Tuning a minibinder against a clostridial repressor

The target, a transcriptional repressor from Clostridia or possibly one domain of it: MWSSEDMIQELRNRGKRITKQRKIMVDVIAAKRTGDFKEIYYEISKKDPAIGQATVYRMLLTLEEIGAIQRIQGYVVNDNYSCISA

The starting binder, 88 residues long: GPESRSYERLKRRTLRLALRLVKVARRKRGRPEDEDDDPEINRAANRFFDVLVELGDRYAERIGDYSNFDDWLSEEGERTIRRAERAL

Modelled complex:
């Protein structure tokens, strides 16, 4: 199961800087485990109101691209820890 | 009807914000930094997404052909950006 630390490490492996905002988003997504876009955005915005909707959406796309989450009527953190090529 | 005119007005605003986003992104093409780290791109993207989400929220009955809101958001967002790209 992908932890917040696993997601952060894979983002680093793919050349992404881990900013404060990226850490907040990943921590919320990993802790929540499942939810649709609005639910995820709402929880993230409570932690940092400066994080906008497009910023959250692009993080979800990135996490989906690396295989950490998948979209099934929303997004879910995968139970099987494996990465997909960028 | 008046609801249809309001929907079309909001769609036009969504496209206008998509045009602005595309213009900003094109001006910054080829820069070494990630687009996600550029504050001007982020501002333009978030303004576009805020109105796109509002469009879907206020006119949910018009997106009923999609299986869910997230699917519509993805497809309508991409469609609007592609339309903006072609217009420029």

The site has a basic patch formed by target K16, R17, R22 and R58, which faces a binder loop carrying D34, D36 and D37. Beside it, target F37, Q53, A54 and Y57 meet the binder's second and third helices, with target K38 and R71 offering further positive charges. All structures here are computed, and the effects on binding are estimates that no experiment has checked.

Each variant is compared with the parent sequence, the best design up to that point. Mutations are always in the binder.

Q: What does F49→Y do in the second helix?

A: Predicted binding is much stronger. Binder F49 lay against target F37, Q53, A54 and Y57. Tyrosine keeps A54 and Y57 but exchanges the other two for target R58 and L61. Nearby, binder A45 and N46 gain contacts with target R58, while N46 loses some to target G52, Q53 and A54. The hydroxyl has no identified hydrogen bond, so the benefit may come from a better seating of the ring and its helix. This variant becomes the parent sequence.

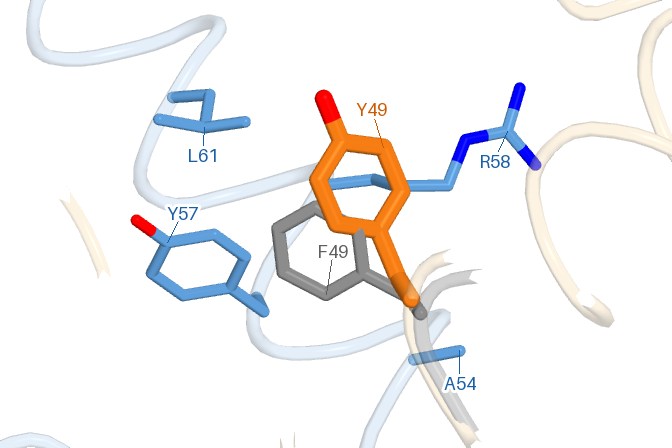
F49→Y beside target A54, Y57, R58 and L61, with the old side chain gray, the new one orange and target residues blue. Only one of the repeated predictions is pictured each time, with dashes for its possible hydrogen bonds; the text goes by what most predictions agree on, which may be fewer bonds.

Q: How do E33→I and D70→N fare together?

A: The pair is far inferior by the score. In the parent, loop residue E33 only grazes target R14, while D70, in the third helix, rests against target D36 and F37 and hydrogen-bonds to the F37 backbone. The variant has no reliably modeled placement, and the blame cannot be divided between its mutations.

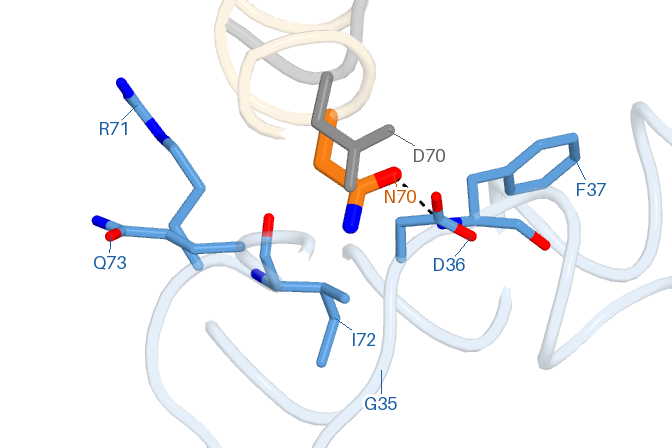
D70→N near target D36, F37 and R71.

Q: What happens with N46→R and D70→R?

A: Predicted binding is much weaker. Binder N46, in the second helix, had touched target A54 and hydrogen-bonded to target R58, and binder D70 had held the target F37 backbone. No dependable complex emerges. Two arginines may be unwelcome on so basic a surface, but neither is tested alone here.

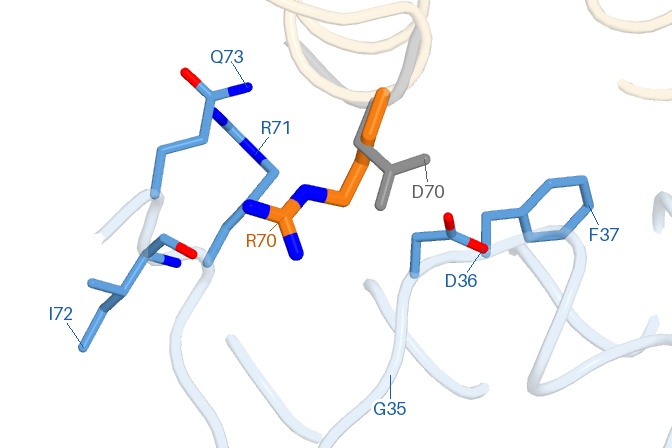
D70→R near target D36, F37 and R71.

Q: What about E33→K by itself?

A: This variant is far inferior by the score. The glutamate's light brush with target R14 goes, and lysine finds no lasting partner. Reversing a charge near the basic patch could matter, but the contacts do not explain so large a drop.

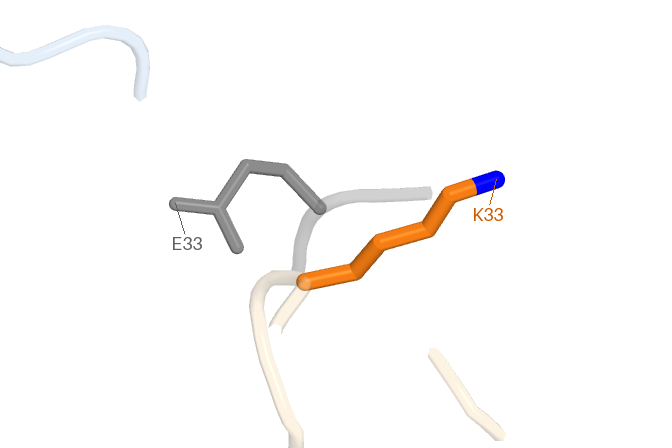
E33→K, with no target residue close enough to be drawn.

Q: What follows from D71→N in the third helix?

A: Predicted binding is essentially unchanged. The salt bridge from binder D71 to target R71 becomes a hydrogen bond to the same arginine, suggesting that a neutral polar group can serve here. The parent sequence stays.

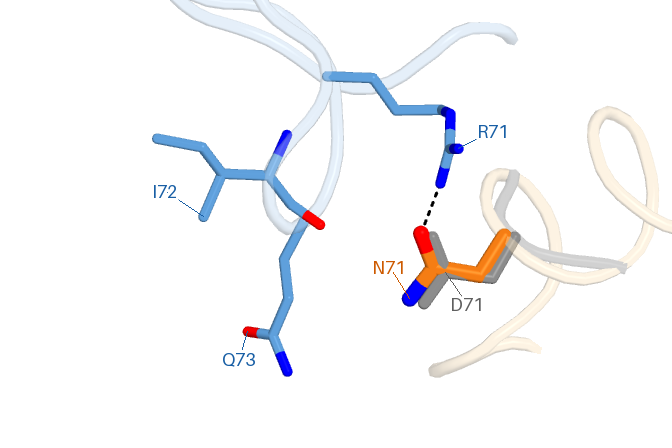
D71→N beside target R71, I72 and Q73.

Q: How does the combination of D50→I and D70→S do?

A: Predicted binding is much weaker. Binder D50, in the second helix, sat against target A54 and hydrogen-bonded to its backbone. Isoleucine has no polar side-chain group and hardly reaches A54, and binder N46 loses its contact there too. Serine at 70 keeps the bond to the target F37 backbone and adds bonds to target D36. The loosening around A54 is a plausible cause, though either mutation could contribute.

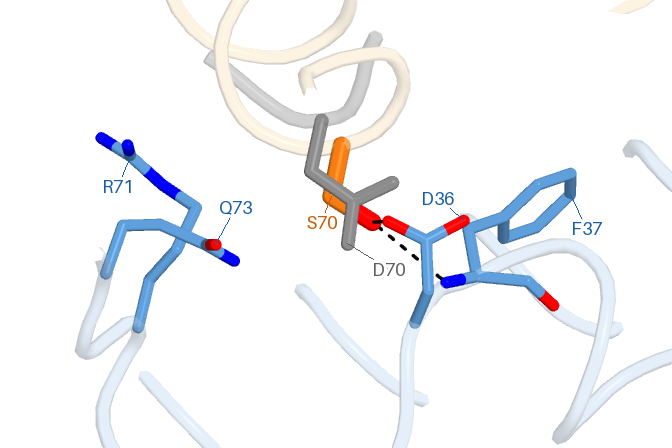
D70→S beside target D36, F37 and R71.

Q: What is the effect of D36→R with L73→F?

A: By the score, the result is far inferior. Binder D36 had formed a salt bridge with target K16, and binder L73, in the third helix, had nestled against target F37 and Y57. The model cannot place this variant with confidence. Charge repulsion in the loop or crowding by the larger ring might be responsible.

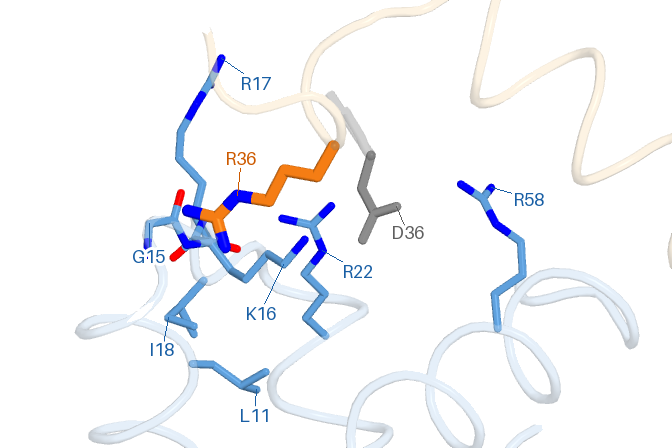
D36→R near target K16, R17, R22 and R58.

Q: What does V53→I do in the second helix?

A: The variant is superior by the score. In the parent, valine touches only target F37. Isoleucine, one carbon larger, keeps that contact and also reaches target Q53, probably filling the space more fully while staying hydrophobic and branched. The mutation joins Y49 in the parent sequence.

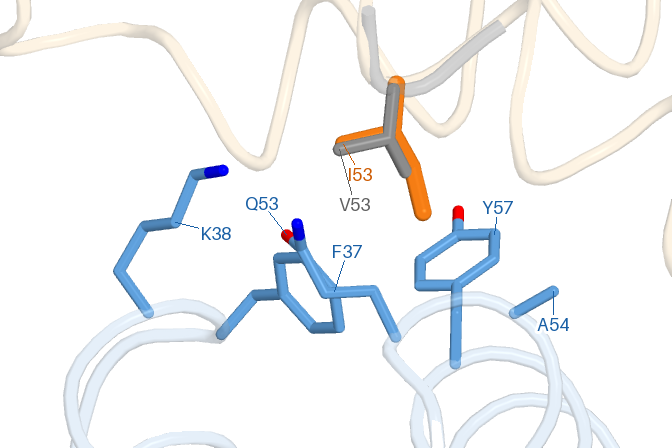
V53→I beside target F37, Q53 and Y57.

Q: How does D70→R fare alone?

A: Predicted binding is much weaker. Arginine abandons target D36 and F37, including the backbone hydrogen bond, to lie against target L60 and R71 and form a salt bridge with target E64. Binder S74 gains a bond to target Y57, but binder Y49 loses target L61. The new contacts apparently cannot replace those of the short aspartate.

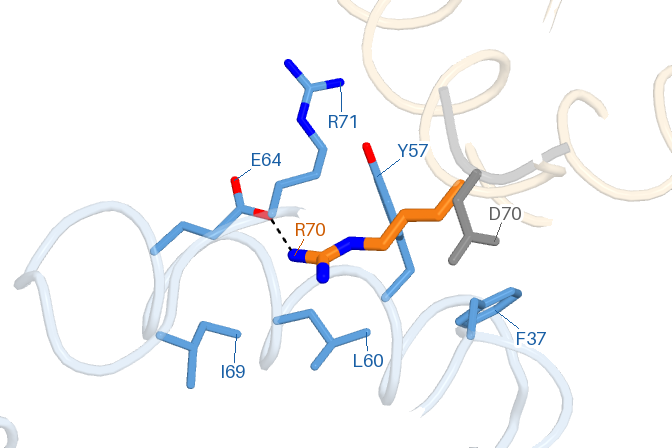
D70→R among target F37, L60, E64 and R71.

Q: What comes of D36→E with N46→Y?

A: This pair is inferior by the score. The longer acid at binder 36 switches its salt bridge from target K16 to R22. Tyrosine at 46 still touches target A54 but lacks the hydrogen bond to target R58. Binder D37 also stops resting on target R17, and binder D50 loses its bond to the target A54 backbone. The polar network seems sensitive to side-chain size, although the two effects cannot be separated.

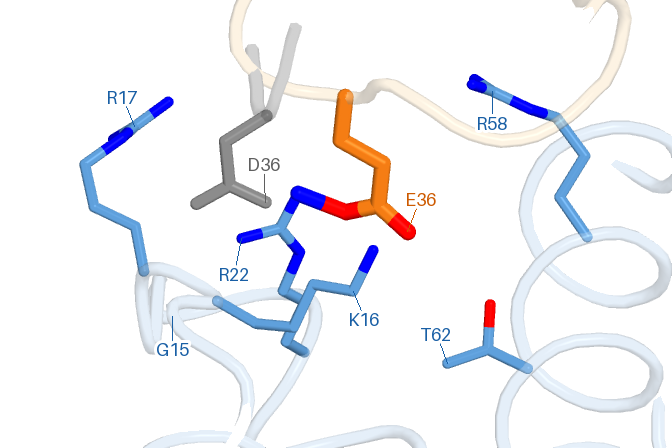
D36→E near target K16, R17, R22 and R58.

Q: And D70→N on its own?

A: Predicted binding is weaker. Asparagine keeps the contact with target D36 and the hydrogen bond to the target F37 backbone but no longer packs against F37, while binder S74 gains a bond to target Y57. Since the shape is so similar, aspartate's charge may help, perhaps by making it a better acceptor for the backbone NH.

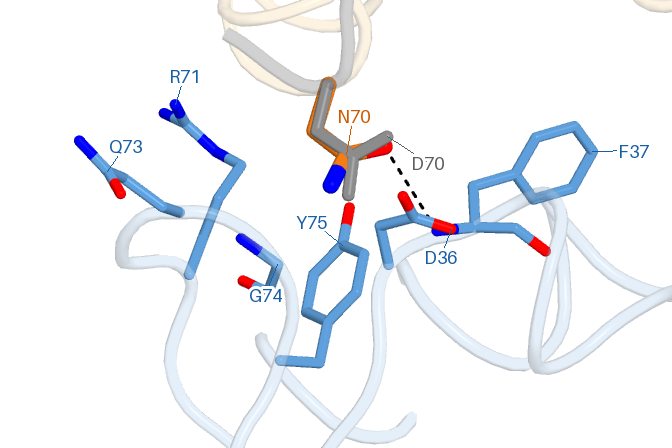
D70→N beside target D36, F37 and R71.

Q: What does D71→N do now that the parent carries I53?

A: The two designs are about level by the score. A hydrogen bond again replaces the salt bridge to target R71, and binder S74 picks up a backbone bond to target Y57. Charge appears to matter less at binder 71 than at 70. The parent keeps D71.

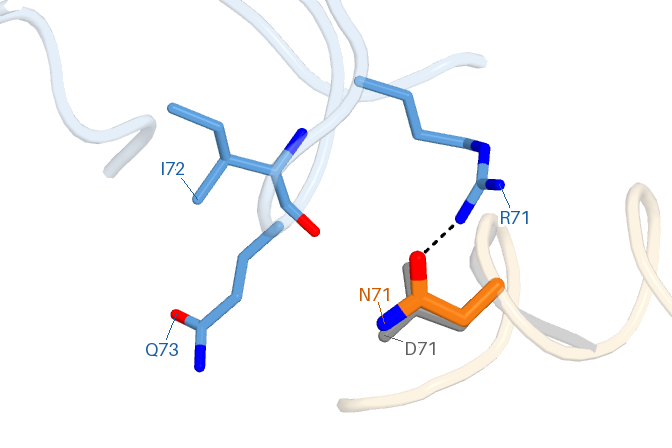
D71→N beside target R71, I72 and Q73.

Q: What happens when D57→Q accompanies D71→W?

A: Predicted binding is much weaker. The parent has salt bridges from binder D57, in the second helix, to target K38, and from binder D71 to target R71. Both acids are removed, and no trustworthy docked structure results. As asparagine is tolerated at 71, the lost charge at 57 or the bulk of tryptophan is a likelier cause.

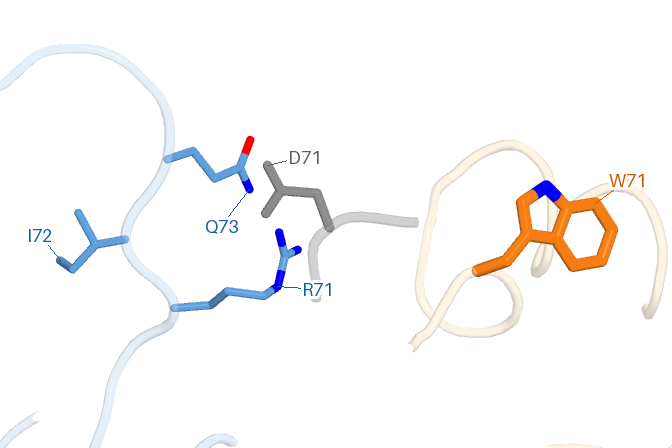
D71→W near target R71, I72 and Q73.

Q: How does E33→K fare alongside N42→L?

A: Together they give stronger predicted binding. Binder E33 has no persistent contact in this parent, whereas K33 lies against target G15 and hydrogen-bonds through its backbone to target K16. In the second helix, binder N42's hydrogen bond to target R58 gives way to a faint leucine contact. Binder D34 now touches target K16, bonds to the R17 backbone and forms a salt bridge with R22, while binder D37 loses its own bridge to R22.

The loop seems to settle more favorably. E33→K alone did badly in an earlier parent and N42→L is never tested alone, so neither can take the credit. Both enter the parent sequence.

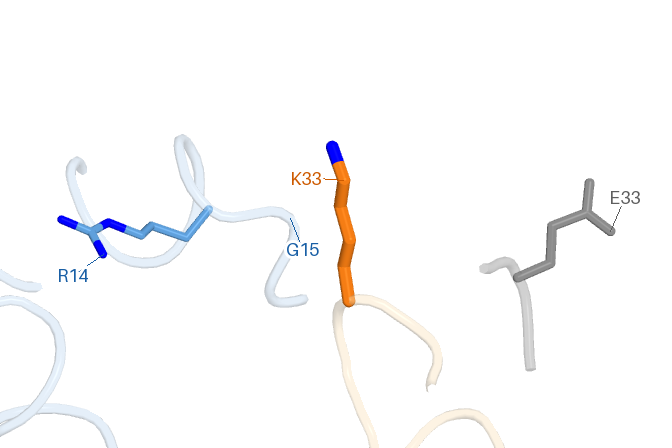
E33→K near target R14 and G15.

Q: What do D34→Q and I53→M do?

A: The variant is far inferior by the score. Binder D34 had engaged target K16, R17 and R22, and binder I53 had fitted against target F37 and Q53. The new complex is too uncertain to interpret. Glutamine cannot make the salt bridge and flexible methionine may fit less snugly, so either could be at fault.

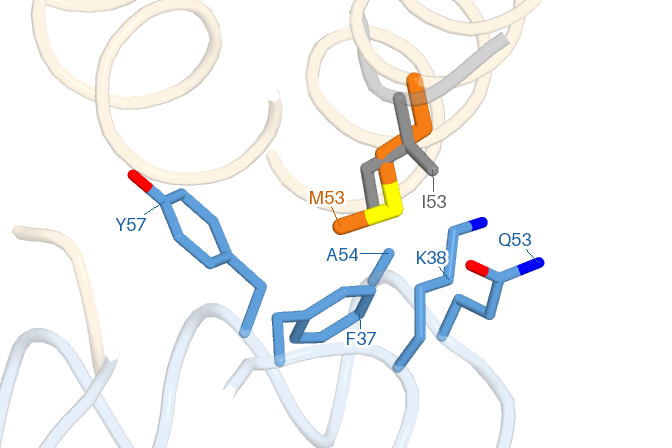
I53→M near target F37, Q53 and Y57.

Q: What is the result of Y49→E?

A: Predicted binding is much weaker. Tyrosine had spanned target A54, Y57, R58 and L61, and with glutamate no credible binding arrangement is found. Even with target R58 nearby, an acid seems a poor substitute for a ring on this largely nonpolar surface.

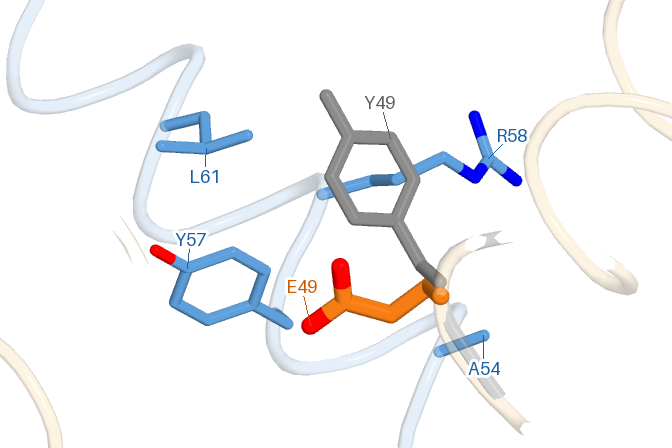
Y49→E near target A54, Y57, R58 and L61.

The best design overall carries E33→K, N42→L, F49→Y and V53→I, and its predicted binding is much stronger than that of the starting binder.

Its sequence: GPESRSYERLKRRTLRLALRLVKVARRKRGRPKDEDDDPEILRAANRFYDVLIELGDRYAERIGDYSNFDDWLSEEGERTIRRAERAL

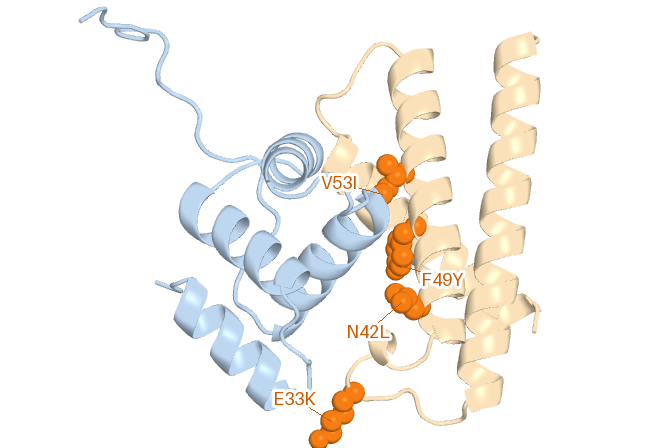
The final complex, with the target pale blue, the binder pale orange and side chains that differ from the start shown as orange spheres.

For this target, the predictions favor a hydrophobic center surrounded by short acidic and polar side chains. The clearest evidence is for tyrosine at binder 49, across target A54, Y57, R58 and L61, for isoleucine at 53, against target F37 and Q53, and for aspartate at 70, on the target F37 backbone. Binder 71 accepts aspartate or asparagine opposite target R71.

In the final model, binder D34, D36 and D37 engage the basic patch, N46 and D50 secure target R58 and A54, D57 pairs with target K38, and L73 covers target Y57. These look worth keeping, though they were changed only in pairs or not at all. K33 and L42 are supported only as a combination. The predictions argue against an acid at binder 49 and against arginine or asparagine at 70, and more tentatively against removing the acids or enlarging the small polar residues around the center.